# Side-chain replacements in an antibody Fv directed at FosB

## The target and its site

FosB is a metallothiol transferase from Bacillota that inactivates the antibiotic fosfomycin. The site examined here comprised a helix rich in charged residues, an adjoining stretch of loop and strand, and a second helix bearing two tryptophans. All structures and binding outcomes were computed, not measured.

Target sequence: MIKGINHITYSVSNIAKSIEFYRDILGADILVESETSAYFNLGGIWLALNEEKNIPRSEIKYSYTHIAFTISDNDFEDWYNWLKENEVNILEGRDRDIRDKKSIYFTDLDGHKLELHTGSLEDRLSYYKEAKPHMNFYI

Starting Fv: VH: QVQLVQSGAEVKKPGASVKVSCKAFAYFLNKYAIHWVRQAPGQGLEWVGWINPNSGNTNYAQKFQGRVTMTRDTSISTAYMELSRLRSDDTAVYYCARSPVSSLEFKIWGQGTMVTVSS VL: DIQMTQSPSSVSASVGDRVTIACRASESVGWKLNWYQQRPGKAPQLLIRAASNLQSGVPSRFSGSGSGTDFTLTINSLQPEDFATYYCQQAYREPTTFGGGTKLEIK

Predicted complex (target, then binder):
Amino acid sequence: MIKGINHITYSVSNIAKSIEFYRDILGADILVESETSAYFNLGGIWLALNEEKNIPRSEIKYSYTHIAFTISDNDFEDWYNWLKENEVNILEGRDRDIRDKKSIYFTDLDGHKLELHTGSLEDRLSYYKEAKPHMNFYI
Amino acid sequence: QVQLVQSGAEVKKPGASVKVSCKAFAYFLNKYAIHWVRQAPGQGLEWVGWINPNSGNTNYAQKFQGRVTMTRDTSISTAYMELSRLRSDDTAVYYCARSPVSSLEFKIWGQGTMVTVSS
Amino acid sequence: DIQMTQSPSSVSASVGDRVTIACRASESVGWKLNWYQQRPGKAPQLLIRAASNLQSGVPSRFSGSGSGTDFTLTINSLQPEDFATYYCQQAYREPTTFGGGTKLEIK
Repeated sequence: MIKGINHITYSVSNIAKSIEFYRDILGADILVESETSAYFNLGGIWLALNEEKNIPRSEIKYSYTHIAFTISDNDFEDWYNWLKENEVNILEGRDRDIRDKKSIYFTDLDGHKLELHTGSLEDRLSYYKEAKPHMNFYI
Repeated sequence: QVQLVQSGAEVKKPGASVKVSCKAFAYFLNKYAIHWVRQAPGQGLEWVGWINPNSGNTNYAQKFQGRVTMTRDTSISTAYMELSRLRSDDTAVYYCARSPVSSLEFKIWGQGTMVTVSS
Repeated sequence: DIQMTQSPSSVSASVGDRVTIACRASESVGWKLNWYQQRPGKAPQLLIRAASNLQSGVPSRFSGSGSGTDFTLTINSLQPEDFATYYCQQAYREPTTFGGGTKLEIK
């Protein structure tokens, strides 16, 4: 039985700068730090950073692959303004219906795609069951 | 823009107390501590302690233990440092500064508050 | 407590010069060493964290190096706005401590 996500590991080009991004901008709790690595608690998830200098990273931009974290709807505008003030690379999102709920798509310093999302899976299923009859629902 | 604005200069006599305020503006993420650092005229920087404005937890340098009290009022986003039983060598500019919790990196500073202790 | 010793206490230099400031800790602080610039009448400003990591908006002519007990701040091609006092700070453990400062004077 898989019981959940154990951790997420990111390869970063500069551990000190990436610690600043996750700790200071995203509010992750730093748990462990070395010269080349860090462990965080970010929203209840173990996030690991490992420094790997001078590797190719351009292929990251060609993929929709991302991790989404939950934020409250009440905090959405504050998060958006906060990320903007800290010069975070905010990406253009997709076309959205109001029932998609809100998202901020952005990257870390190495181009890993991240999302802050105000909705839940239940919100999405309720919307899609009404609006997207071509999909198969098993729940 | 995050900004720390401190209360104005104070002149005190030996034995008195002083309370300096530090108001945070445009402050969203509460994963920071407010630190206090002082600088006597023509001298270097000396750490006094910190307060976590979210939890109210504090830690003071041993030199100030028993004389300093740090508090906050979350409704107005303001931290305070009170130093009692003042003596002439407490004359300094008192800065508040912000650092991530669990770190000692002072990216954002208040403008400083001059406290002069003279008889 | 960890004592931080800076040298020199002051330096005079011309615009365009390379200036080097040393900081020594009384015991190892690993890489947890920060540098601050303080202009006359102003609060200190963080220049470098973790020995070598330049803060956003800091010109690339500033650089830091070192680990353990010996650290260096270097300013390449000194500019008139670099007139200030520079402090190192160990961020390894409380109480955090600062060097005595280095006053940089422009000839």

Residues were numbered sequentially along each chain, not by an antibody scheme. Each mutant was made from, and compared with, the incumbent, meaning the best design up to that point.

## The binding loops across the site

The first mutant combined heavy-chain p.Ser102Asp + light-chain p.Lys32Leu. Ser102 had grazed target Ile30, and Lys32 had formed a salt bridge with target Glu33. Predicted affinity fell relative to the starting design. No reliable pose emerged. The lost bridge or a new carboxylate near target Asp29 could have been responsible, but the two replacements were not separated.

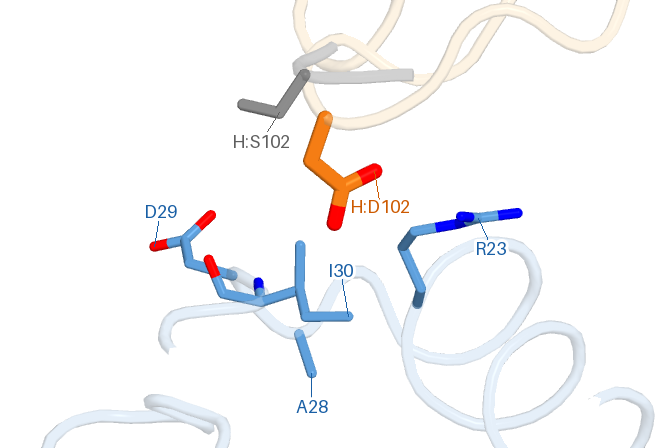
Heavy-chain p.Ser102Asp is overlaid on the earlier pose near target Arg23, Ala28, Asp29 and Ile30, with the old side chain gray, the new one orange and the target residues blue. In every panel, a dashed line is a polar contact in that particular model; the text goes by what most predictions agree on, which may be fewer bonds.

Heavy-chain p.Phe28Pro replaced a CDR-H1 ring that lay against target Asp78, Trp79 and Trp82. The prediction pointed to a probable loss in affinity. The mutant could not be placed with confidence. Proline presumably could not cover the tryptophans as a phenyl ring did, and it may also have constrained the loop.

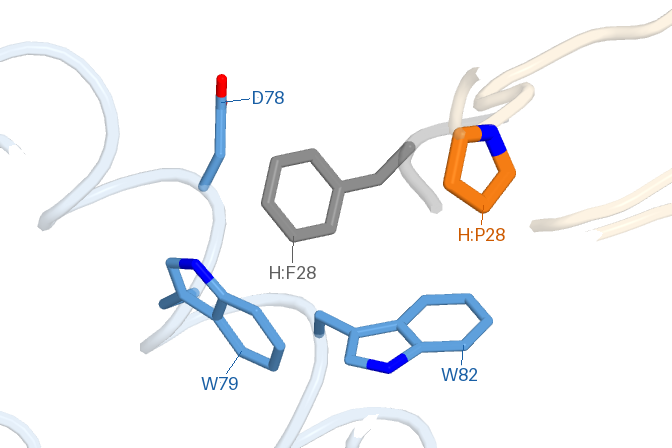
Heavy-chain p.Phe28Pro is overlaid on the earlier pose beside target Asp78, Trp79 and Trp82.

Heavy-chain p.Asn57Asp altered a CDR-H2 residue with no steady target contact. It was predicted to leave the Fv far better able to bind, and the mutant became the incumbent. Asp57 made no steady contact either, although light-chain Asn53 gained a hydrogen bond to target Lys17. The contacts offered no direct explanation for so large a gain.

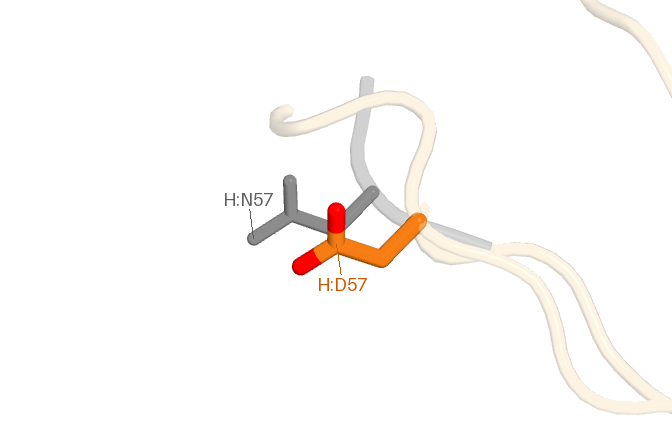
Heavy-chain p.Asn57Asp is shown with no target residue close enough to be drawn.

Heavy-chain p.Glu105Gln neutralized a CDR-H3 carboxylate that formed a salt bridge with target Arg23 while lying near the like-charged target Asp24. The mutant was modelled as binding far less strongly than the incumbent. Its pose was uncertain, but the result suggested that pairing with the arginine outweighed any repulsion from the aspartate.

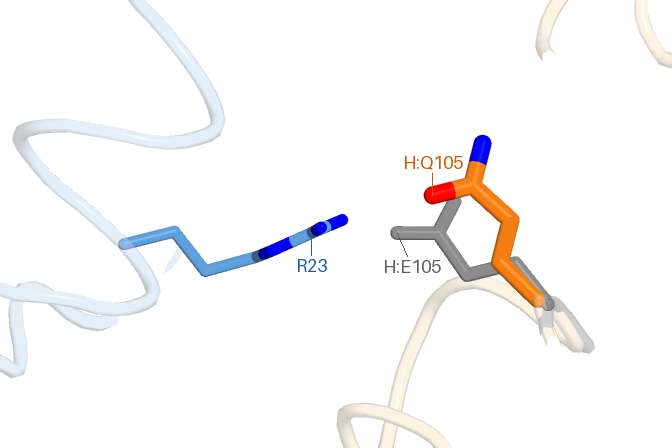
Heavy-chain p.Glu105Gln is overlaid on the earlier pose next to target Arg23.

## The tryptophan patch and the surroundings of target Arg23

Heavy-chain p.Leu29Ile reshaped a CDR-H1 side chain that rested on target Trp79 and Trp82. The replacement was computed to be highly favorable for binding and was carried forward. Ile29 touched the same two tryptophans, so the gain involved no new partner. Branching closer to the backbone may have improved the fit or steadied the loop.

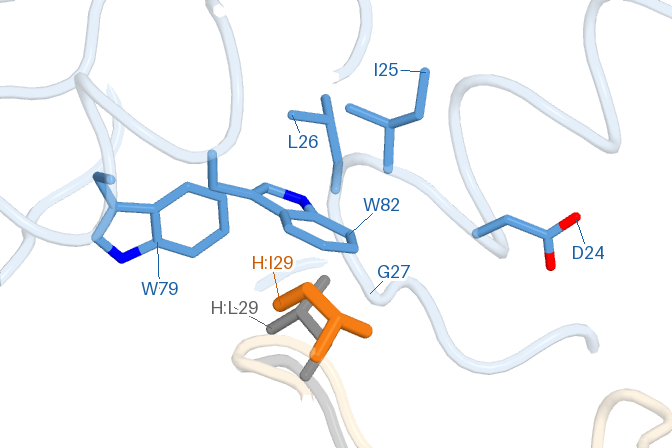
Heavy-chain p.Leu29Ile is shown among target Asp24, Ile25, Leu26, Gly27, Trp79 and Trp82.

Heavy-chain p.Tyr27Thr + p.Ser102Lys changed two residues that had no persistent target contact in the incumbent. Predicted affinity rose, and both replacements were retained. Thr27 settled against target Trp82, Lys102 brushed target Ile30, and heavy-chain Phe28 extended its packing to target Asp75. Closer packing by CDR-H1 and added positive charge near an acidic surface were both plausible causes, and neither replacement could be credited alone.

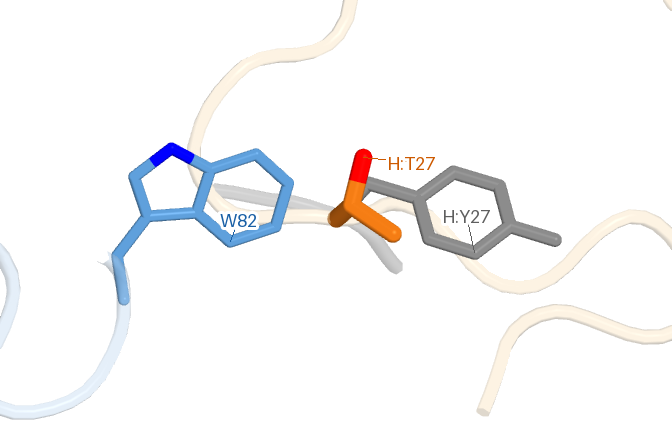
Heavy-chain p.Tyr27Thr is shown beside target Trp82.

Heavy-chain p.Ser103Asp replaced a CDR-H3 serine that was hydrogen-bonded to target Arg23. The computed result was read as a probable loss in affinity. Asp103 formed a salt bridge with that arginine but also lay close to target Glu33. Repulsion, or a poorer fit of the larger side chain, may have cost more than the bridge returned.

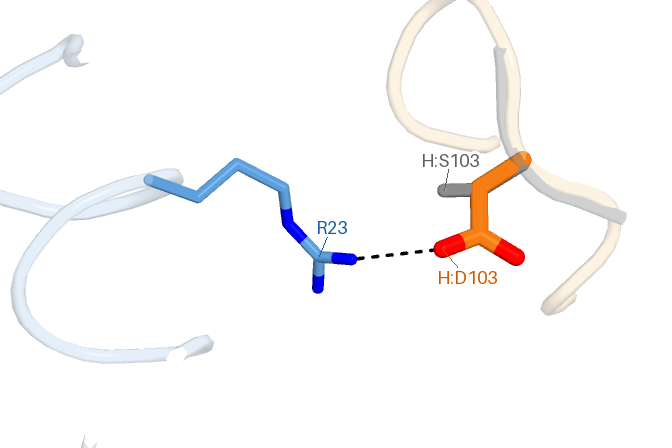
Heavy-chain p.Ser103Asp is shown with target Arg23.

Heavy-chain p.Ile29Pro revisited the residue lying against target Trp79 and Trp82. The mutant was expected to be less able to bind. Pro29 met target Gly27 and Trp82 but no longer Trp79. In the heavy chain, Thr27 lost target Trp82, Phe28 lost target Asp75, and the salt bridge to target Asp29 passed from Lys31 to Lys102. Proline had probably disturbed the seating of CDR-H1 as a whole.

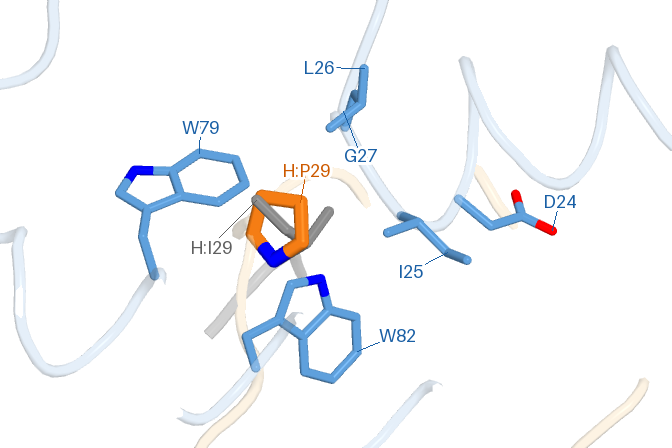
Heavy-chain p.Ile29Pro is shown among target Asp24, Ile25, Leu26, Gly27, Trp79 and Trp82.

## The two helices and the adjoining loop

Heavy-chain p.Phe28His + light-chain p.Arg49Lys involved both target helices. Phe28 had covered target Asp75, Asp78, Trp79 and Trp82. Arg49, a framework residue, had lain against target Ala16 and Glu20, with a hydrogen bond to the backbone of the first and a salt bridge to the second. The mutant was predicted to bind far less strongly than the incumbent. No dependable pose was obtained. The smaller, more polar histidine ring may have packed poorly, although this mutant alone could not apportion the loss.

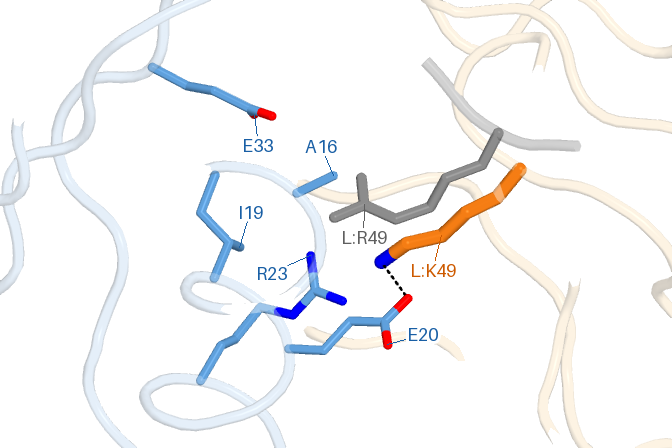
Light-chain p.Arg49Lys is shown with target Ala16, Ile19, Glu20, Arg23 and Glu33.

Heavy-chain p.Lys107Glu reversed the charge of a CDR-H3 residue that formed salt bridges with target Glu20 and Asp24, close to target Arg23. It was computed to be highly unfavorable for binding. The complex was not confidently modelled, most likely because a carboxylate facing two acidic residues turned attraction into repulsion.

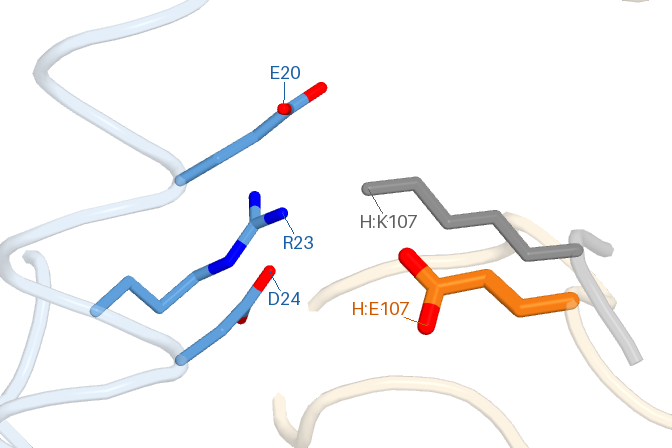
Heavy-chain p.Lys107Glu is shown with target Glu20, Arg23 and Asp24.

Heavy-chain p.Ile29Asn put an amide in place of the hydrocarbon touching target Trp79 and Trp82. Predicted affinity fell sharply. The pose shifted, and Asn29 only skimmed Trp82. Heavy-chain Lys31 moved against both tryptophans, while heavy-chain Thr27 lost target Trp82 and heavy-chain Phe28 lost target Asp75 and Asp78. Together with the proline result, this suggested that the position needed a branched, nonpolar side chain.

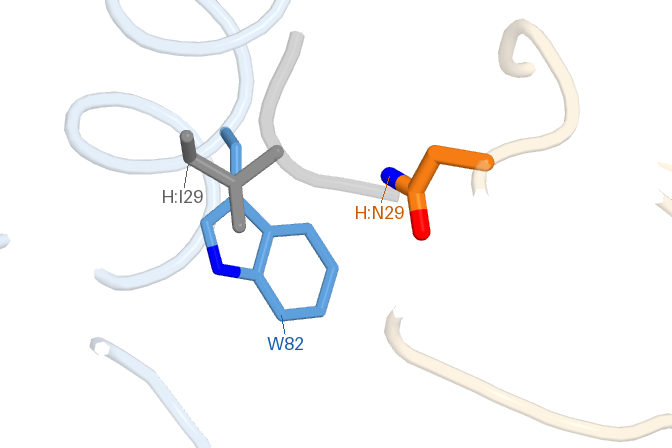
Heavy-chain p.Ile29Asn is shown near target Trp82, with the earlier binder overlaid on the mutant's pose.

Heavy-chain p.Lys31Asn + p.Lys107Asn removed two positive charges. Lys31 had formed a hydrogen bond to the backbone of target Gly27 and a salt bridge with target Asp29, and Lys107 had paired with target Glu20 and Asp24. The prediction indicated a probable large loss in affinity. The binding mode was left unresolved. Short, neutral amides presumably could not stand in for the salt bridges, though each replacement's share was unknown.

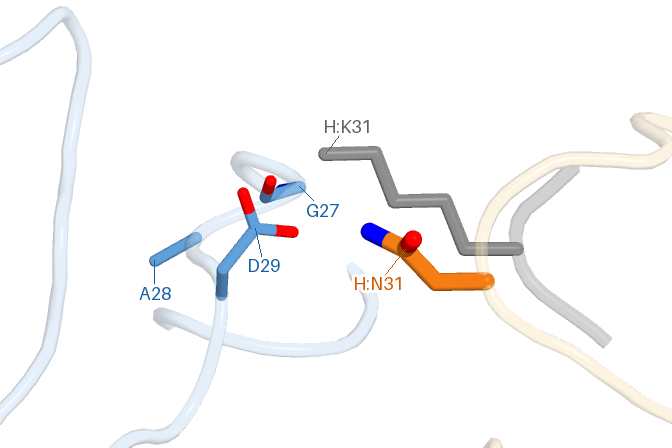
Heavy-chain p.Lys31Asn is overlaid on the earlier pose beside target Gly27, Ala28 and Asp29.

## The charged helix and its neighbours

Heavy-chain p.Ser103Gln lengthened the residue hydrogen-bonded to target Arg23. It was predicted to leave the Fv far less able to bind. Gln103 kept a hydrogen bond to the arginine, but light-chain Arg49 gave up its bonds to target Ala16 and Glu20 and paired with target Glu33 instead. As with aspartate, a side chain larger than serine seemed to fit poorly even while engaging Arg23.

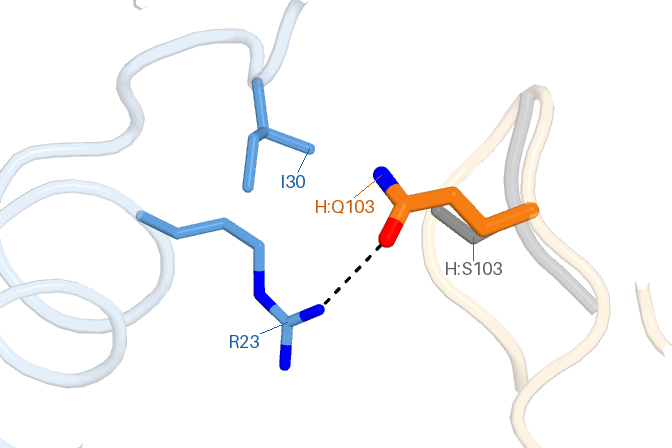
Heavy-chain p.Ser103Gln is shown near target Arg23 and Ile30, with the earlier binder overlaid on the mutant's pose.

Light-chain p.Arg49Lys was next made alone, changing the residue bonded to the backbone of target Ala16 and paired with target Glu20. The mutant was modelled as binding about as strongly as the incumbent, which stayed in place. Lys49 preserved the packing and salt bridge with Glu20 but lost Ala16, and light-chain Asn53 lost a hydrogen bond to Glu20. A positive charge appeared sufficient here, which implicated heavy-chain p.Phe28His in the earlier double mutant's loss.

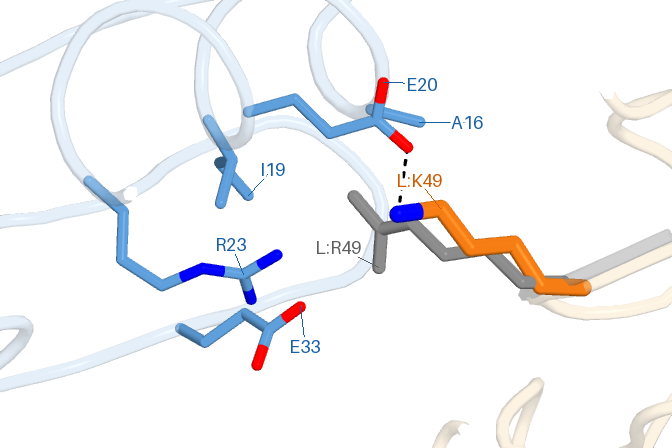
Light-chain p.Arg49Lys is shown beside target Ala16, Ile19, Glu20, Arg23 and Glu33.

Heavy-chain p.Pro100Asp replaced a CDR-H3 proline that leaned on target Arg23. It was computed to be very unfavorable for binding. Asp100 still touched the arginine but formed no salt bridge with it. New polar contacts appeared elsewhere, while heavy-chain Thr27, Phe28 and Lys31 lost their contacts with target Trp82, Asp75 and Asp29, respectively. Proline may have held CDR-H3 in a shape that also let CDR-H1 seat properly.

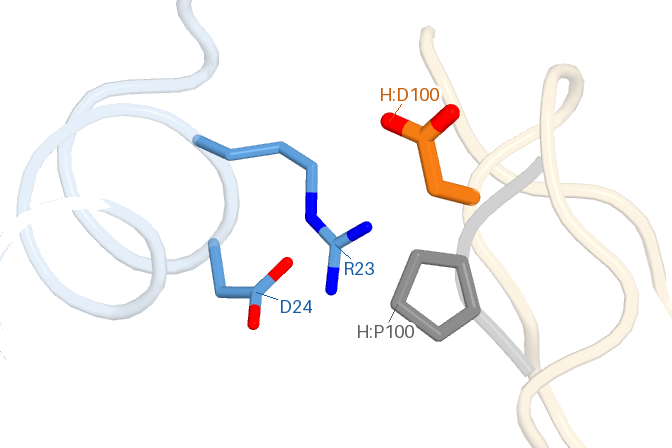
Heavy-chain p.Pro100Asp is shown with target Arg23 and Asp24.

Heavy-chain p.Thr27Val + p.Lys107Ile made two positions nonpolar. Thr27 had rested on target Trp82, and Lys107 had bridged target Glu20 and Asp24. Predicted affinity dropped steeply. No trustworthy placement was found. Loss of the salt bridges was the likelier cause, since every mutant lacking Lys107 fared far worse, but the valine was never tested alone.

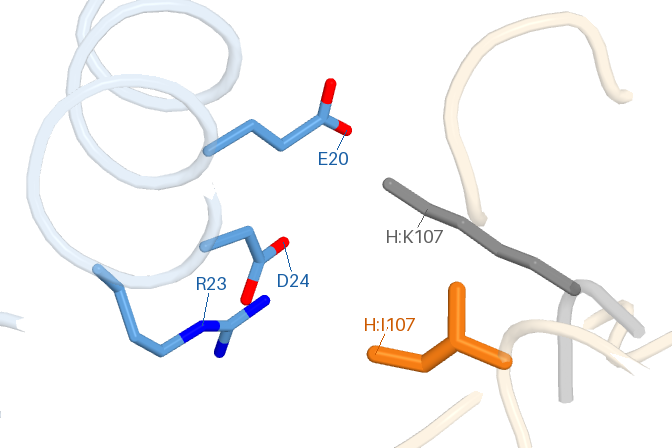
Heavy-chain p.Lys107Ile is shown with target Glu20, Arg23 and Asp24.

## The interface as a whole

The best design carried heavy-chain p.Tyr27Thr + p.Leu29Ile + p.Asn57Asp + p.Ser102Lys and an unchanged light chain. Its interface was confidently modelled, and its predicted binding was far better than that of the starting Fv.

Final Fv: VH: QVQLVQSGAEVKKPGASVKVSCKAFATFINKYAIHWVRQAPGQGLEWVGWINPNSGDTNYAQKFQGRVTMTRDTSISTAYMELSRLRSDDTAVYYCARSPVKSLEFKIWGQGTMVTVSS VL: DIQMTQSPSSVSASVGDRVTIACRASESVGWKLNWYQQRPGKAPQLLIRAASNLQSGVPSRFSGSGSGTDFTLTINSLQPEDFATYYCQQAYREPTTFGGGTKLEIK

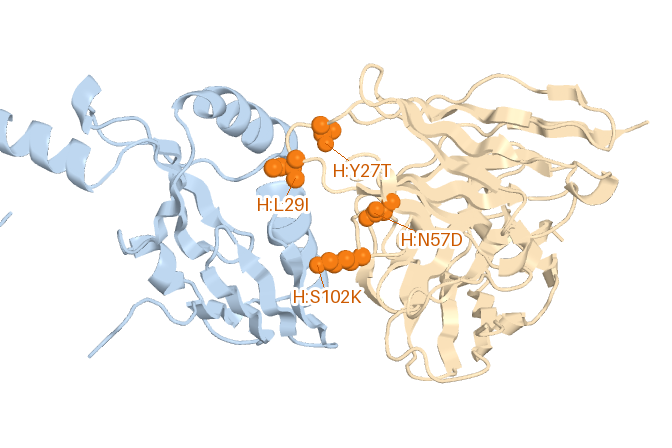
The whole final complex is shown with the target pale blue, the binder pale orange and the side chains that differ from the start as orange spheres.

The predictions favored nonpolar cover for target Trp79 and Trp82, supplied by phenylalanine at heavy-chain position 28 and isoleucine at 29. Elsewhere they favored matched charges: heavy-chain Lys107 against target Glu20 and Asp24, heavy-chain Glu105 against target Arg23, and either arginine or lysine at light-chain position 49 against target Glu20. Beside target Arg23, the compact heavy-chain Pro100 and Ser103 were preferred.

Heavy-chain Lys31 and light-chain Lys32, paired with target Asp29 and Glu33, seemed worth keeping, though each was changed only in a double mutant. Heavy-chain Thr27 and Lys102 were favored as a pair, and heavy-chain Asp57 was favored without any steady contact.

The predictions argued against proline or polar residues at heavy-chain positions 28 and 29, removal of the charge at 105 or 107, and larger side chains at 103. They also disfavored further acids at heavy-chain positions 100 and 103, perhaps because target Arg23 sat on an otherwise largely acidic surface.